Side-chain substitutions in a minibinder against a general secretion pathway domain protein

A tyrosine on a target helix is the landmark of this site, which also includes leucines, threonines, arginines and neighbouring loops. The target is a general secretion pathway domain protein from Bacillaceae, possibly one domain of it, and the binder is a helical design of 71 residues. No experiment stands behind the structures or binding outcomes described here; all are computed predictions.

Target sequence: MRYRMGPLEKEEVAGYIEHRMKQAGAKHPIFTPSALEAIALQSRGWPRVINTLATTCLLYGYQLKKEAIDEEVVRMAAEEMGY

Starting binder sequence: SEEELENLTPRQIEIMEVALRVVEIMLEELEKEEEEGEEDEAEEDKLNKKQLKKQKKRLEKIKKEVEEAEQ

Predicted complex (target, then binder):
């Protein structure tokens, strides 16, 4: 299996996302703390859901001309995905 | 328009660039998993891959528009 059998813990979700942002070249925090918490809650820690939700948030953040991804963007992304 | 693109802050531009790079990395990981002999792709993995490819095309179009506005 490519993923862990169980979901990531809430604190692990934030670190996972931040690691991905740095891997992609981020120099500044991309997601606010409240956004990271919202993603953890919405995804329930499942890595595939985290990945899709985070990428949708980045796209919406750009379209809305955000300087950081906040909880509002997370809610919009979750609704788009049908959560 | 060029004025909208010239008014983007460095943080807004960073989000666009990171978005594209994240999608590229995720696609590379999914394709690598296929090559490493992971048996039968789950249907959800196929849909996720299609979604990521769609997002990548959208982001590349946006990036191209930004680059053209700067030139």
């Amino acid at each position: 299996m490519r993923y862990r059998m169980g979901p990531l813990e809430k604190e692990e979700v934030a670190g996972y996302i931040e690691h991905r942002m740095k891997q992609a070249g981020a120099k500044h925090p991309i997601f606010t703390p409240s956004a990271l918490e919202a993603i953890a809650l919405q995804s329930r820690g499942w890595p595939r859901v985290i990945n899709t939700l985070a990428t949708t948030c980045l796209l919406y953040g750009y379209q809305l001309k955000k300087e950081a991804i906040d909880e509002e963007v997370v809610r919009m992304a979750a609704e788009e995905m049908g959560y | 328009s060029e004025e909208e693109l010239e008014n983007l802050t460095p943080r807004q531009i960073e989000i666009m660039e990171v978005a594209l790079r994240v999608v590229e990395i995720m696609l590379e990981e999914l394709e690598k998993e296929e090559e490493e002999g992971e048996e039968d792709e789950a249907e959800e993995d196929k849909l996720n891959k299609k979604q990521l490819k769609k997002q990548k095309k959208r982001l590349e179009k946006i990036k191209k528009e930004v680059e053209e506005a700067e030139q």

The binder's second helix supplies most of the starting interface, reaching from target Tyr62 and the loops, past Leu58 and Thr55, to Arg20. Its third helix runs alongside, between target Arg48 and Tyr62. Each variant is made from and compared with the parent sequence, meaning the best design up to that point. All substitutions are in the binder, and target residues are identified as such.

The takeaway for Gln55Asn with Ile62Tyr is that predicted binding holds steady. The shorter amide at position 55 still hydrogen-bonds to target Thr55 and Thr56, and the binder's new tyrosine rests against target Tyr62 as the isoleucine does. Both replacements appear to fill the same roles, and the parent sequence stays.

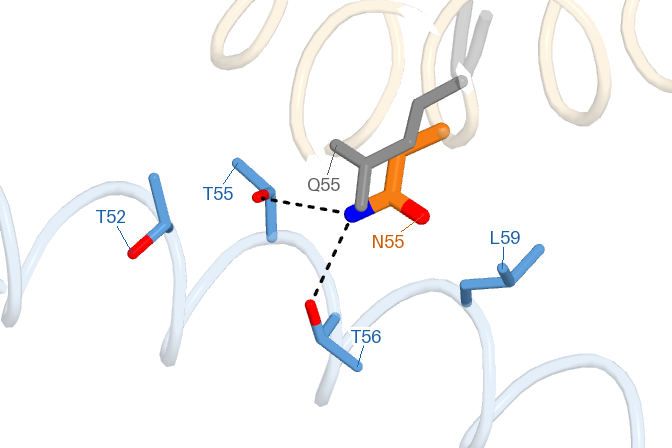
Gln55Asn near target Thr55 and Thr56, with the old side chain in gray, the new one in orange and target residues in blue. Only one of the repeated predictions is pictured each time, with dashes for its possible hydrogen bonds; the text counts only contacts that most of the models share.

Glu14Trp with Glu29Trp is annotated as probably a far worse binder. In the parent sequence, Glu14 hydrogen-bonds to the target loop at Lys27 and His28, and Glu29 forms a salt bridge with target Arg20. The variant cannot be placed reliably on the target, so its contacts offer no explanation, and it is dropped.

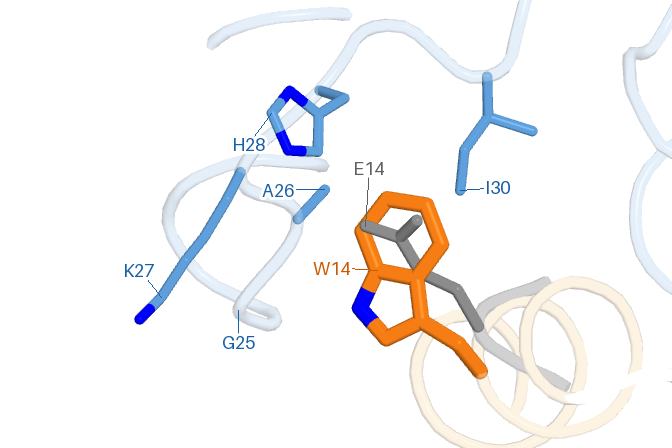
Glu14Trp beside target Lys27, His28 and Ile30.

If we introduce Gln12Arg and Glu14Arg, we expect looser binding. Arg12 exchanges a hydrogen bond to the backbone of target Lys65 for a salt bridge with target Glu67. Arg14 gives up the glutamate's loop hydrogen bonds and brings a positive charge close to target Lys27. That repulsion may outweigh the new salt bridge, and neither substitution is kept.

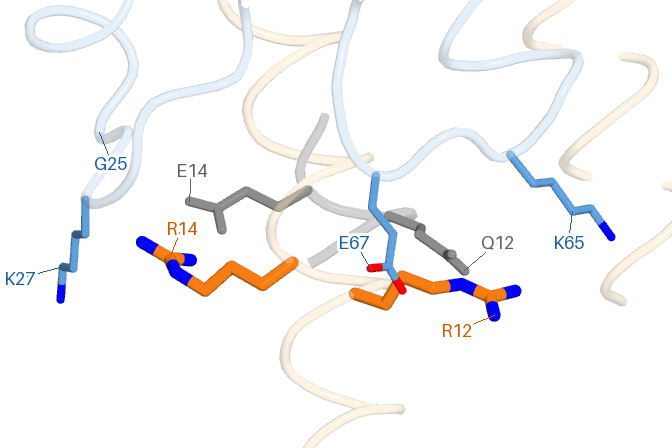
Gln12Arg and Glu14Arg near target Lys27, Lys65 and Glu67, with the old binder laid onto the new pose.

Thr9Val with Ile25Ser: no appreciable change in predicted binding. Valine lacks the hydroxyl that lets Thr9 hydrogen-bond to target Glu67. Ser25 replaces packing against target Gln23 with a hydrogen bond to target Arg20. Neither original contact seems essential, and the parent sequence is unchanged.

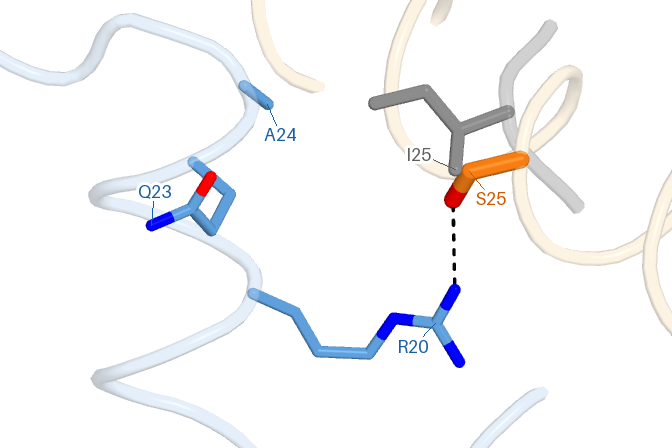
Ile25Ser beside target Arg20, Gln23 and Ala24.

In silico, Leu8Val with Met16Leu should raise affinity for the target greatly. Position 8 only grazes the target before and after, while Leu16, like the methionine, lies against target Tyr62. Binder Gln12 now packs against that tyrosine too and hydrogen-bonds to its backbone, although Thr9 lets go of target Glu67. The less flexible leucine may seat the helix better around the ring, but the two effects cannot be separated. Both substitutions enter the parent sequence.

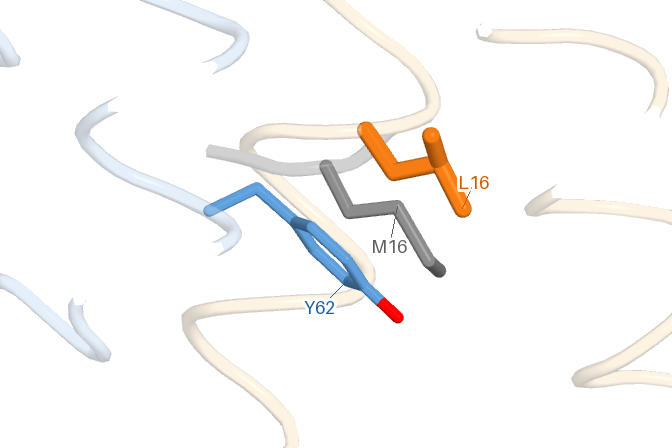
Met16Leu beside target Tyr62.

For Arg21Tyr with Glu33Asp, the computed call is worse. Tyr21 keeps the contact with target Ala24 and adds target Gln23, and Asp33 preserves a salt bridge with target Arg2. Nearby, Val18 gains packing, but Val22 loses target Met21 and Leu58, and Ile25 loses target Gln23. This redistribution may be the cost, and the pair is set aside.

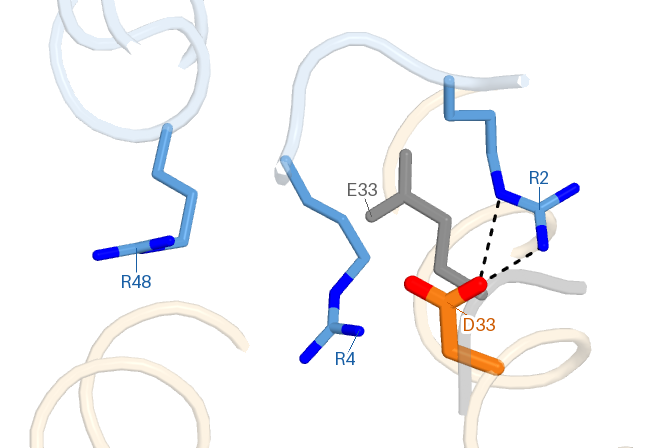
Glu33Asp among target Arg2, Arg4 and Arg48.

The takeaway for Gln12Arg with Ile15Ser is that predicted binding deteriorates sharply. Arg12 reproduces the glutamine's contacts with target Tyr62 and Lys65. Ile15, however, packs against target Leu58 and Tyr62, whereas the small, polar serine merely brushes target Ile30. Lost hydrophobic packing is the likelier cause, and the parent sequence stands.

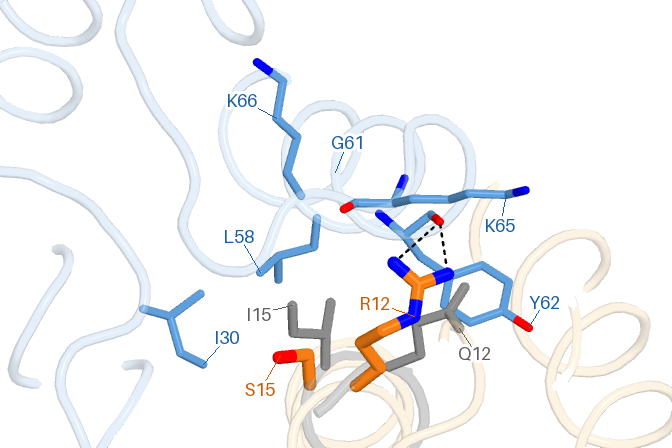
Gln12Arg and Ile15Ser with target Ile30, Leu58, Tyr62 and Lys65.

Val22Gln with Glu38Phe is annotated as probably a neutral change. Val22 sits against target Arg20, Met21 and Leu58, while glutamine makes only glancing contacts, and loop position 38 has no lasting partner in either form. Binder Gln55 also loses its hydrogen bonds to the target threonines. These interactions seem dispensable here, but the variant is not adopted.

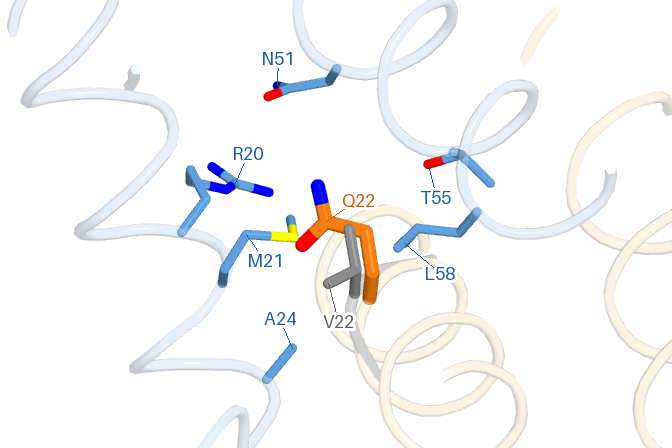
Val22Gln amid target Arg20, Met21, Ala24 and Leu58.

If we introduce Leu16Val and Val23Ser, we expect much looser binding. Val16 still reaches target Tyr62, but Gln12 loses its hydrogen bond to that residue's backbone. Ser23 scarcely meets target Thr55, against which the valine packs. Trimming two nonpolar side chains plausibly loosens the fit of the helix, and both substitutions are discarded.

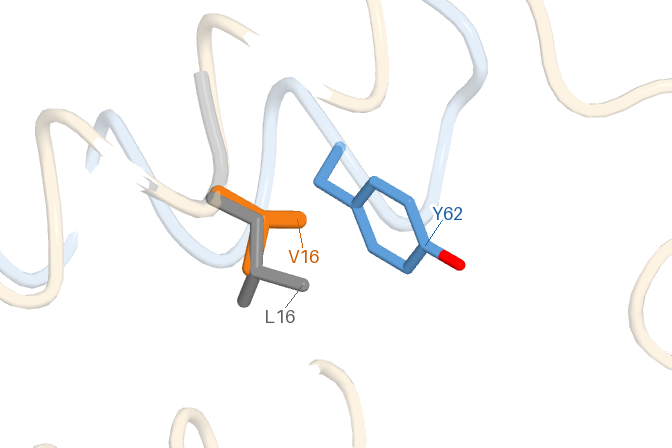
Leu16Val beside target Tyr62.

Val22Leu with Gly37Ala: a worse binder, by prediction. Leu22 retains target Arg20 and Met21 and trades target Leu58 for Ala24 and Thr55, while Ala37 just skims target Arg2. The contacts do not explain the decline, though crowding at position 22 or the loss of a flexible loop glycine might. The parent sequence is retained.

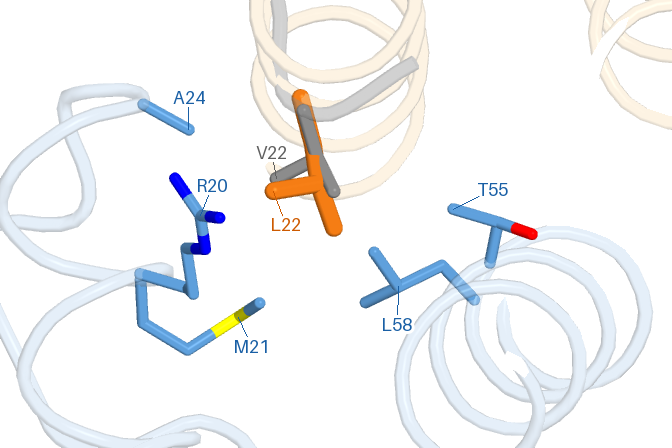
Val22Leu amid target Arg20, Met21, Ala24, Thr55 and Leu58.

In silico, Arg21Val with Val22Glu should lower affinity substantially. Val21 maintains the contact with target Ala24. Glu22 gains a salt bridge with target Arg20 but lies against the nonpolar target residues Met21 and Ala24. Since glutamine is tolerated here, the cost of partly burying a charge is a reasonable suspect. The pair is not carried forward.

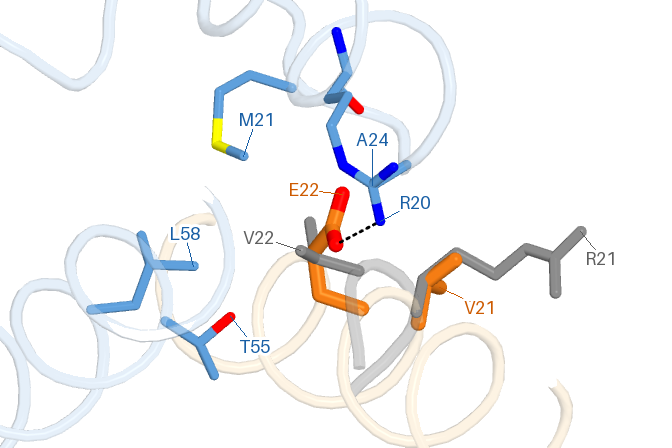
Val22Glu and Arg21Val with target Arg20, Met21 and Ala24.

For Arg11Gln with Glu14Phe, the computed call is no real difference. Gln11 keeps the hydrogen bond to the backbone of target Glu67 but not the one to target Pro29. Phe14 replaces a hydrogen bond to the backbone of target Lys27 with packing against target Ala26, His28 and Ile30. The loop apparently accepts an aromatic ring as well as a polar partner. The parent sequence remains.

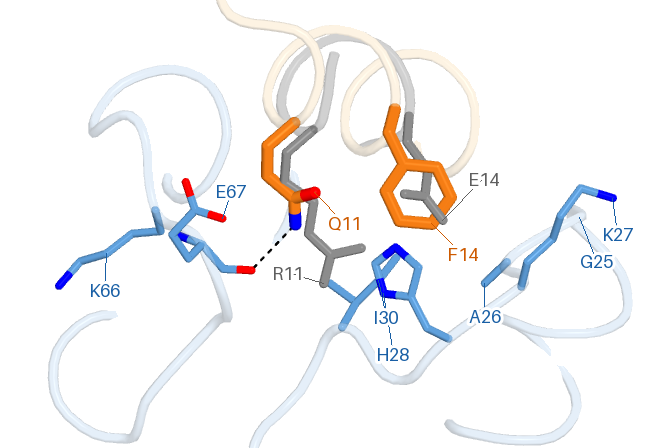
Arg11Gln and Glu14Phe with target Ala26, His28, Ile30 and Glu67.

The takeaway for Glu29Pro with Glu38Leu is that modelled binding stays level. Pro29 forfeits the salt bridge with target Arg20, and position 38 again finds no stable partner. The bridge therefore seems to contribute little, and even proline, usually disruptive in a helix, is tolerated. Neither substitution is taken up.

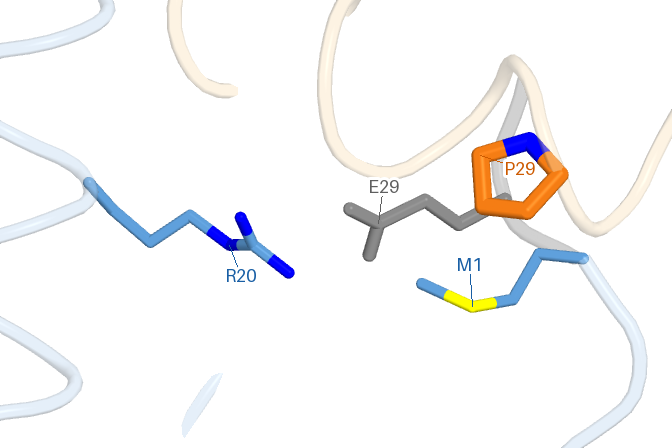
Glu29Pro near target Met1 and Arg20.

Glu14Arg with Ile62Arg is annotated as probably a much worse binder. Arg14 loses the hydrogen bond to the backbone of target Lys27, and Arg62 abandons the isoleucine's packing against target Tyr62. Binder Arg11 and Gln12 also lose hydrogen bonds to the target backbone, though Gln12 finds another at target Lys65. Long cationic side chains may suit neither place, and the variant is dropped.

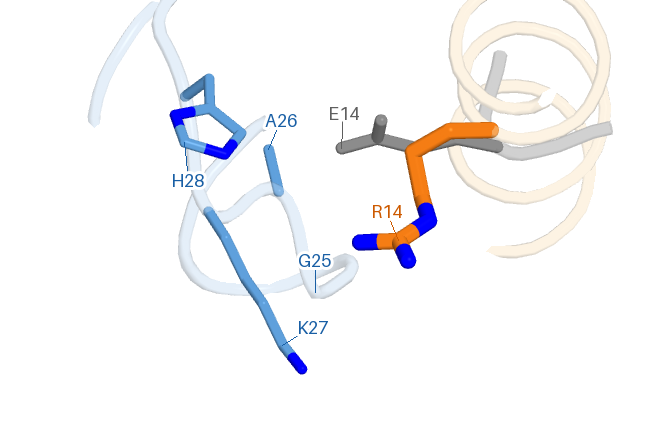
Glu14Arg beside target Gly25, Ala26, Lys27 and His28.

If we introduce Val22Ala and Met26Leu, we expect tighter binding. Ala22 gives up the valine's packing and only lightly touches target Met21, Ala24 and Thr55. Leu26 keeps target Asn51 and exchanges target Thr55 for Arg20, while binder Leu52 gains target Thr52. A small residue one turn from a leucine may let the helices settle together, although neither substitution is tested alone. Both join the parent sequence.

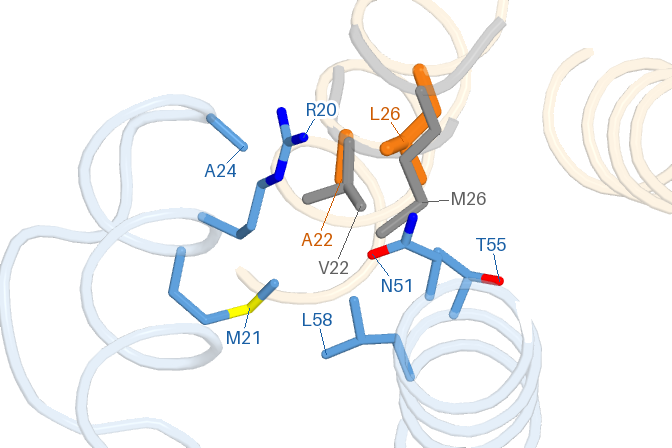
Val22Ala and Met26Leu with target Arg20, Met21, Asn51 and Thr55.

Glu44Gln with Asn48Glu: essentially no change in predicted binding. Both positions still lie against target Arg48, to which Gln44 adds a hydrogen bond and binder Glu48 a salt bridge. Glu48 also hydrogen-bonds to target Asn51. Competition from water may cancel the value of these added polar contacts, and the parent sequence stays.

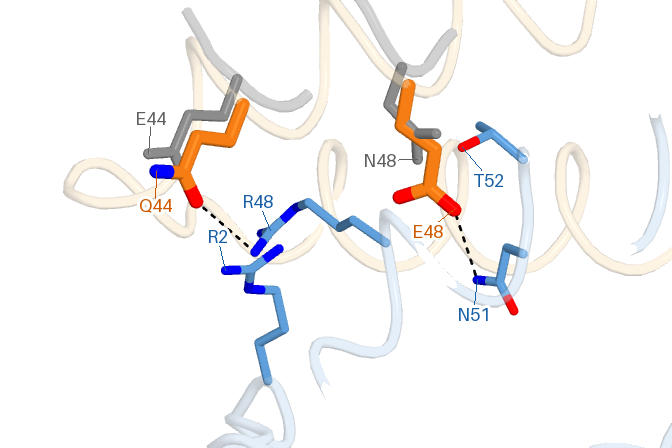
Asn48Glu and Glu44Gln near target Arg48, Asn51 and Thr52.

In silico, Leu59Val with Ile62Phe should lower affinity markedly. Binder Val59 packs against target Leu59, which the original leucine hardly reaches, and Phe62 adds target Leu59 and Gln63 to the contact with target Tyr62. Yet Gln12 loses its hydrogen bond to the backbone of that tyrosine. Because an aromatic residue at position 62 is tolerated earlier, ring size alone is a doubtful explanation, and the pair may instead disturb how the binder's helices fit together. It is not kept.

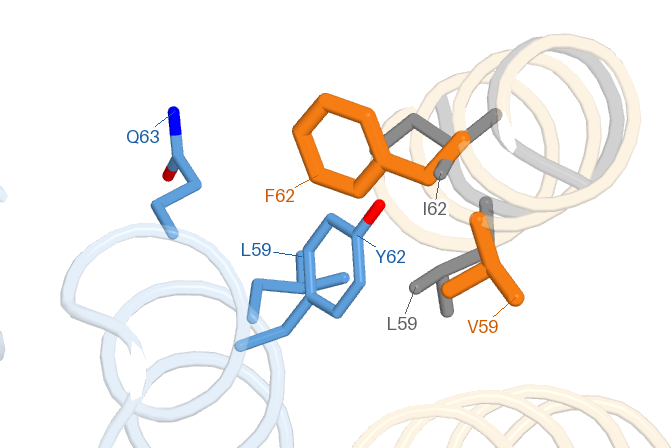
Ile62Phe and Leu59Val with target Leu59, Tyr62 and Gln63.

For Ile15Ser with Glu33Asp, the computed call is far worse. Serine again removes the packing against target Leu58 and Tyr62, the binder shifts on the target, and Arg11 and Gln12 lose their hydrogen bonds to target Glu67 and Tyr62. A new salt bridge from Asp33 to target Arg48 does not compensate. Two large losses with different partners point to Ile15Ser, and the parent sequence stands.

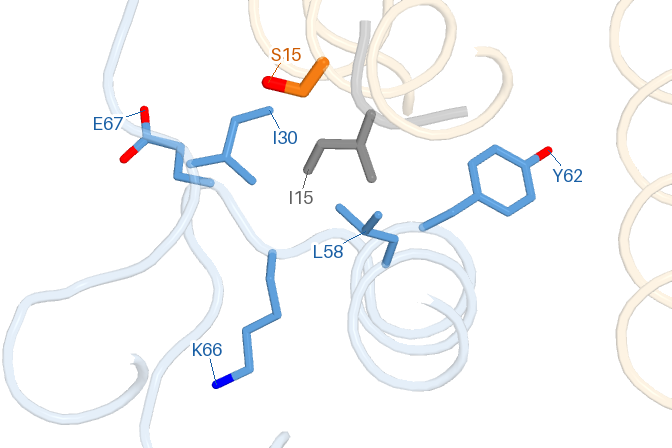
Ile15Ser with target Ile30, Leu58, Tyr62 and Glu67.

The takeaway for Val18Leu with Asp45Glu is that predicted binding is about the same. Leu18 adds target Ala24 and Gly25 to the valine's contacts with target Ala26 and Ile30, while Glu45 loses the salt bridge with target Arg48. The effects may cancel, or both may be small, and neither substitution is adopted.

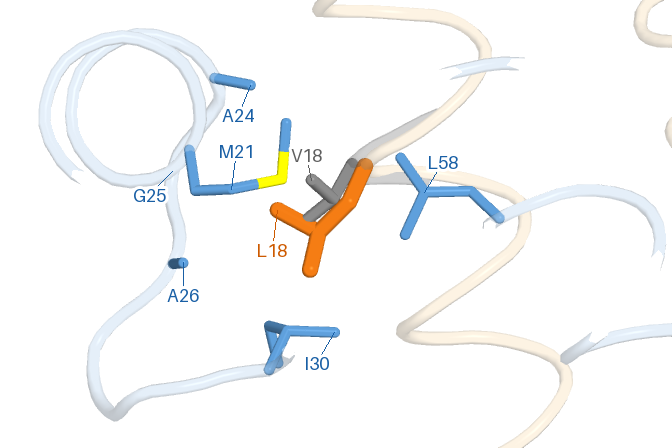
Val18Leu beside target Ala24, Gly25, Ala26 and Ile30.

The best design overall carries Leu8Val, Met16Leu, Val22Ala and Met26Leu. It is predicted to bind far better than the starting design, and its interface is modelled with confidence.

Final binder sequence: SEEELENVTPRQIEILEVALRAVEILLEELEKEEEEGEEDEAEEDKLNKKQLKKQKKRLEKIKKEVEEAEQ

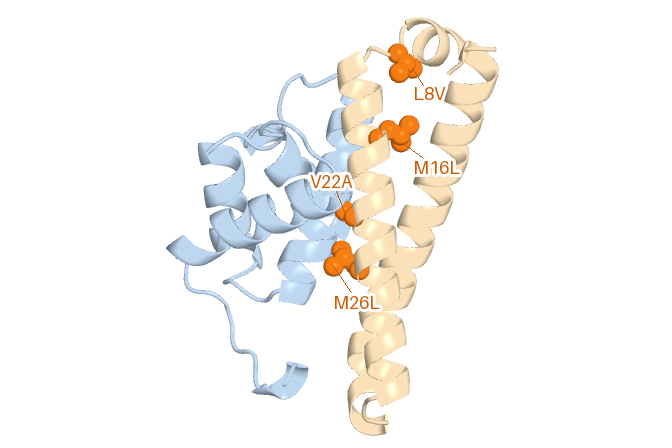
The final complex, with the target in pale blue, the binder in pale orange and side chains that differ from the start as orange spheres.

The predictions favor, above all, a close hydrophobic fit around target Leu58 and Tyr62, although paired substitutions make each positional preference an inference. Binder Ile15 appears central, supported by Leu16, Ala19 and Ile62, with Val23 against target Thr55. The hydrogen bond from Gln12 to the backbone of target Tyr62 accompanies the largest gain and disappears in several large losses. Further along the helix, the favored combination is alanine at position 22 with leucine at 26. Position 14, facing the target loop, accepts glutamate or phenylalanine.

The predictions disfavor serine at position 15, arginine at 14 and a negative charge at 22. They also argue against shrinking positions 16 and 23 together, pairing Val59 with Phe62, or placing tryptophans at both 14 and 29. Adding or removing salt bridges to target Arg20 and Arg48 appears to matter much less than preserving the nonpolar packing around the target's tyrosine.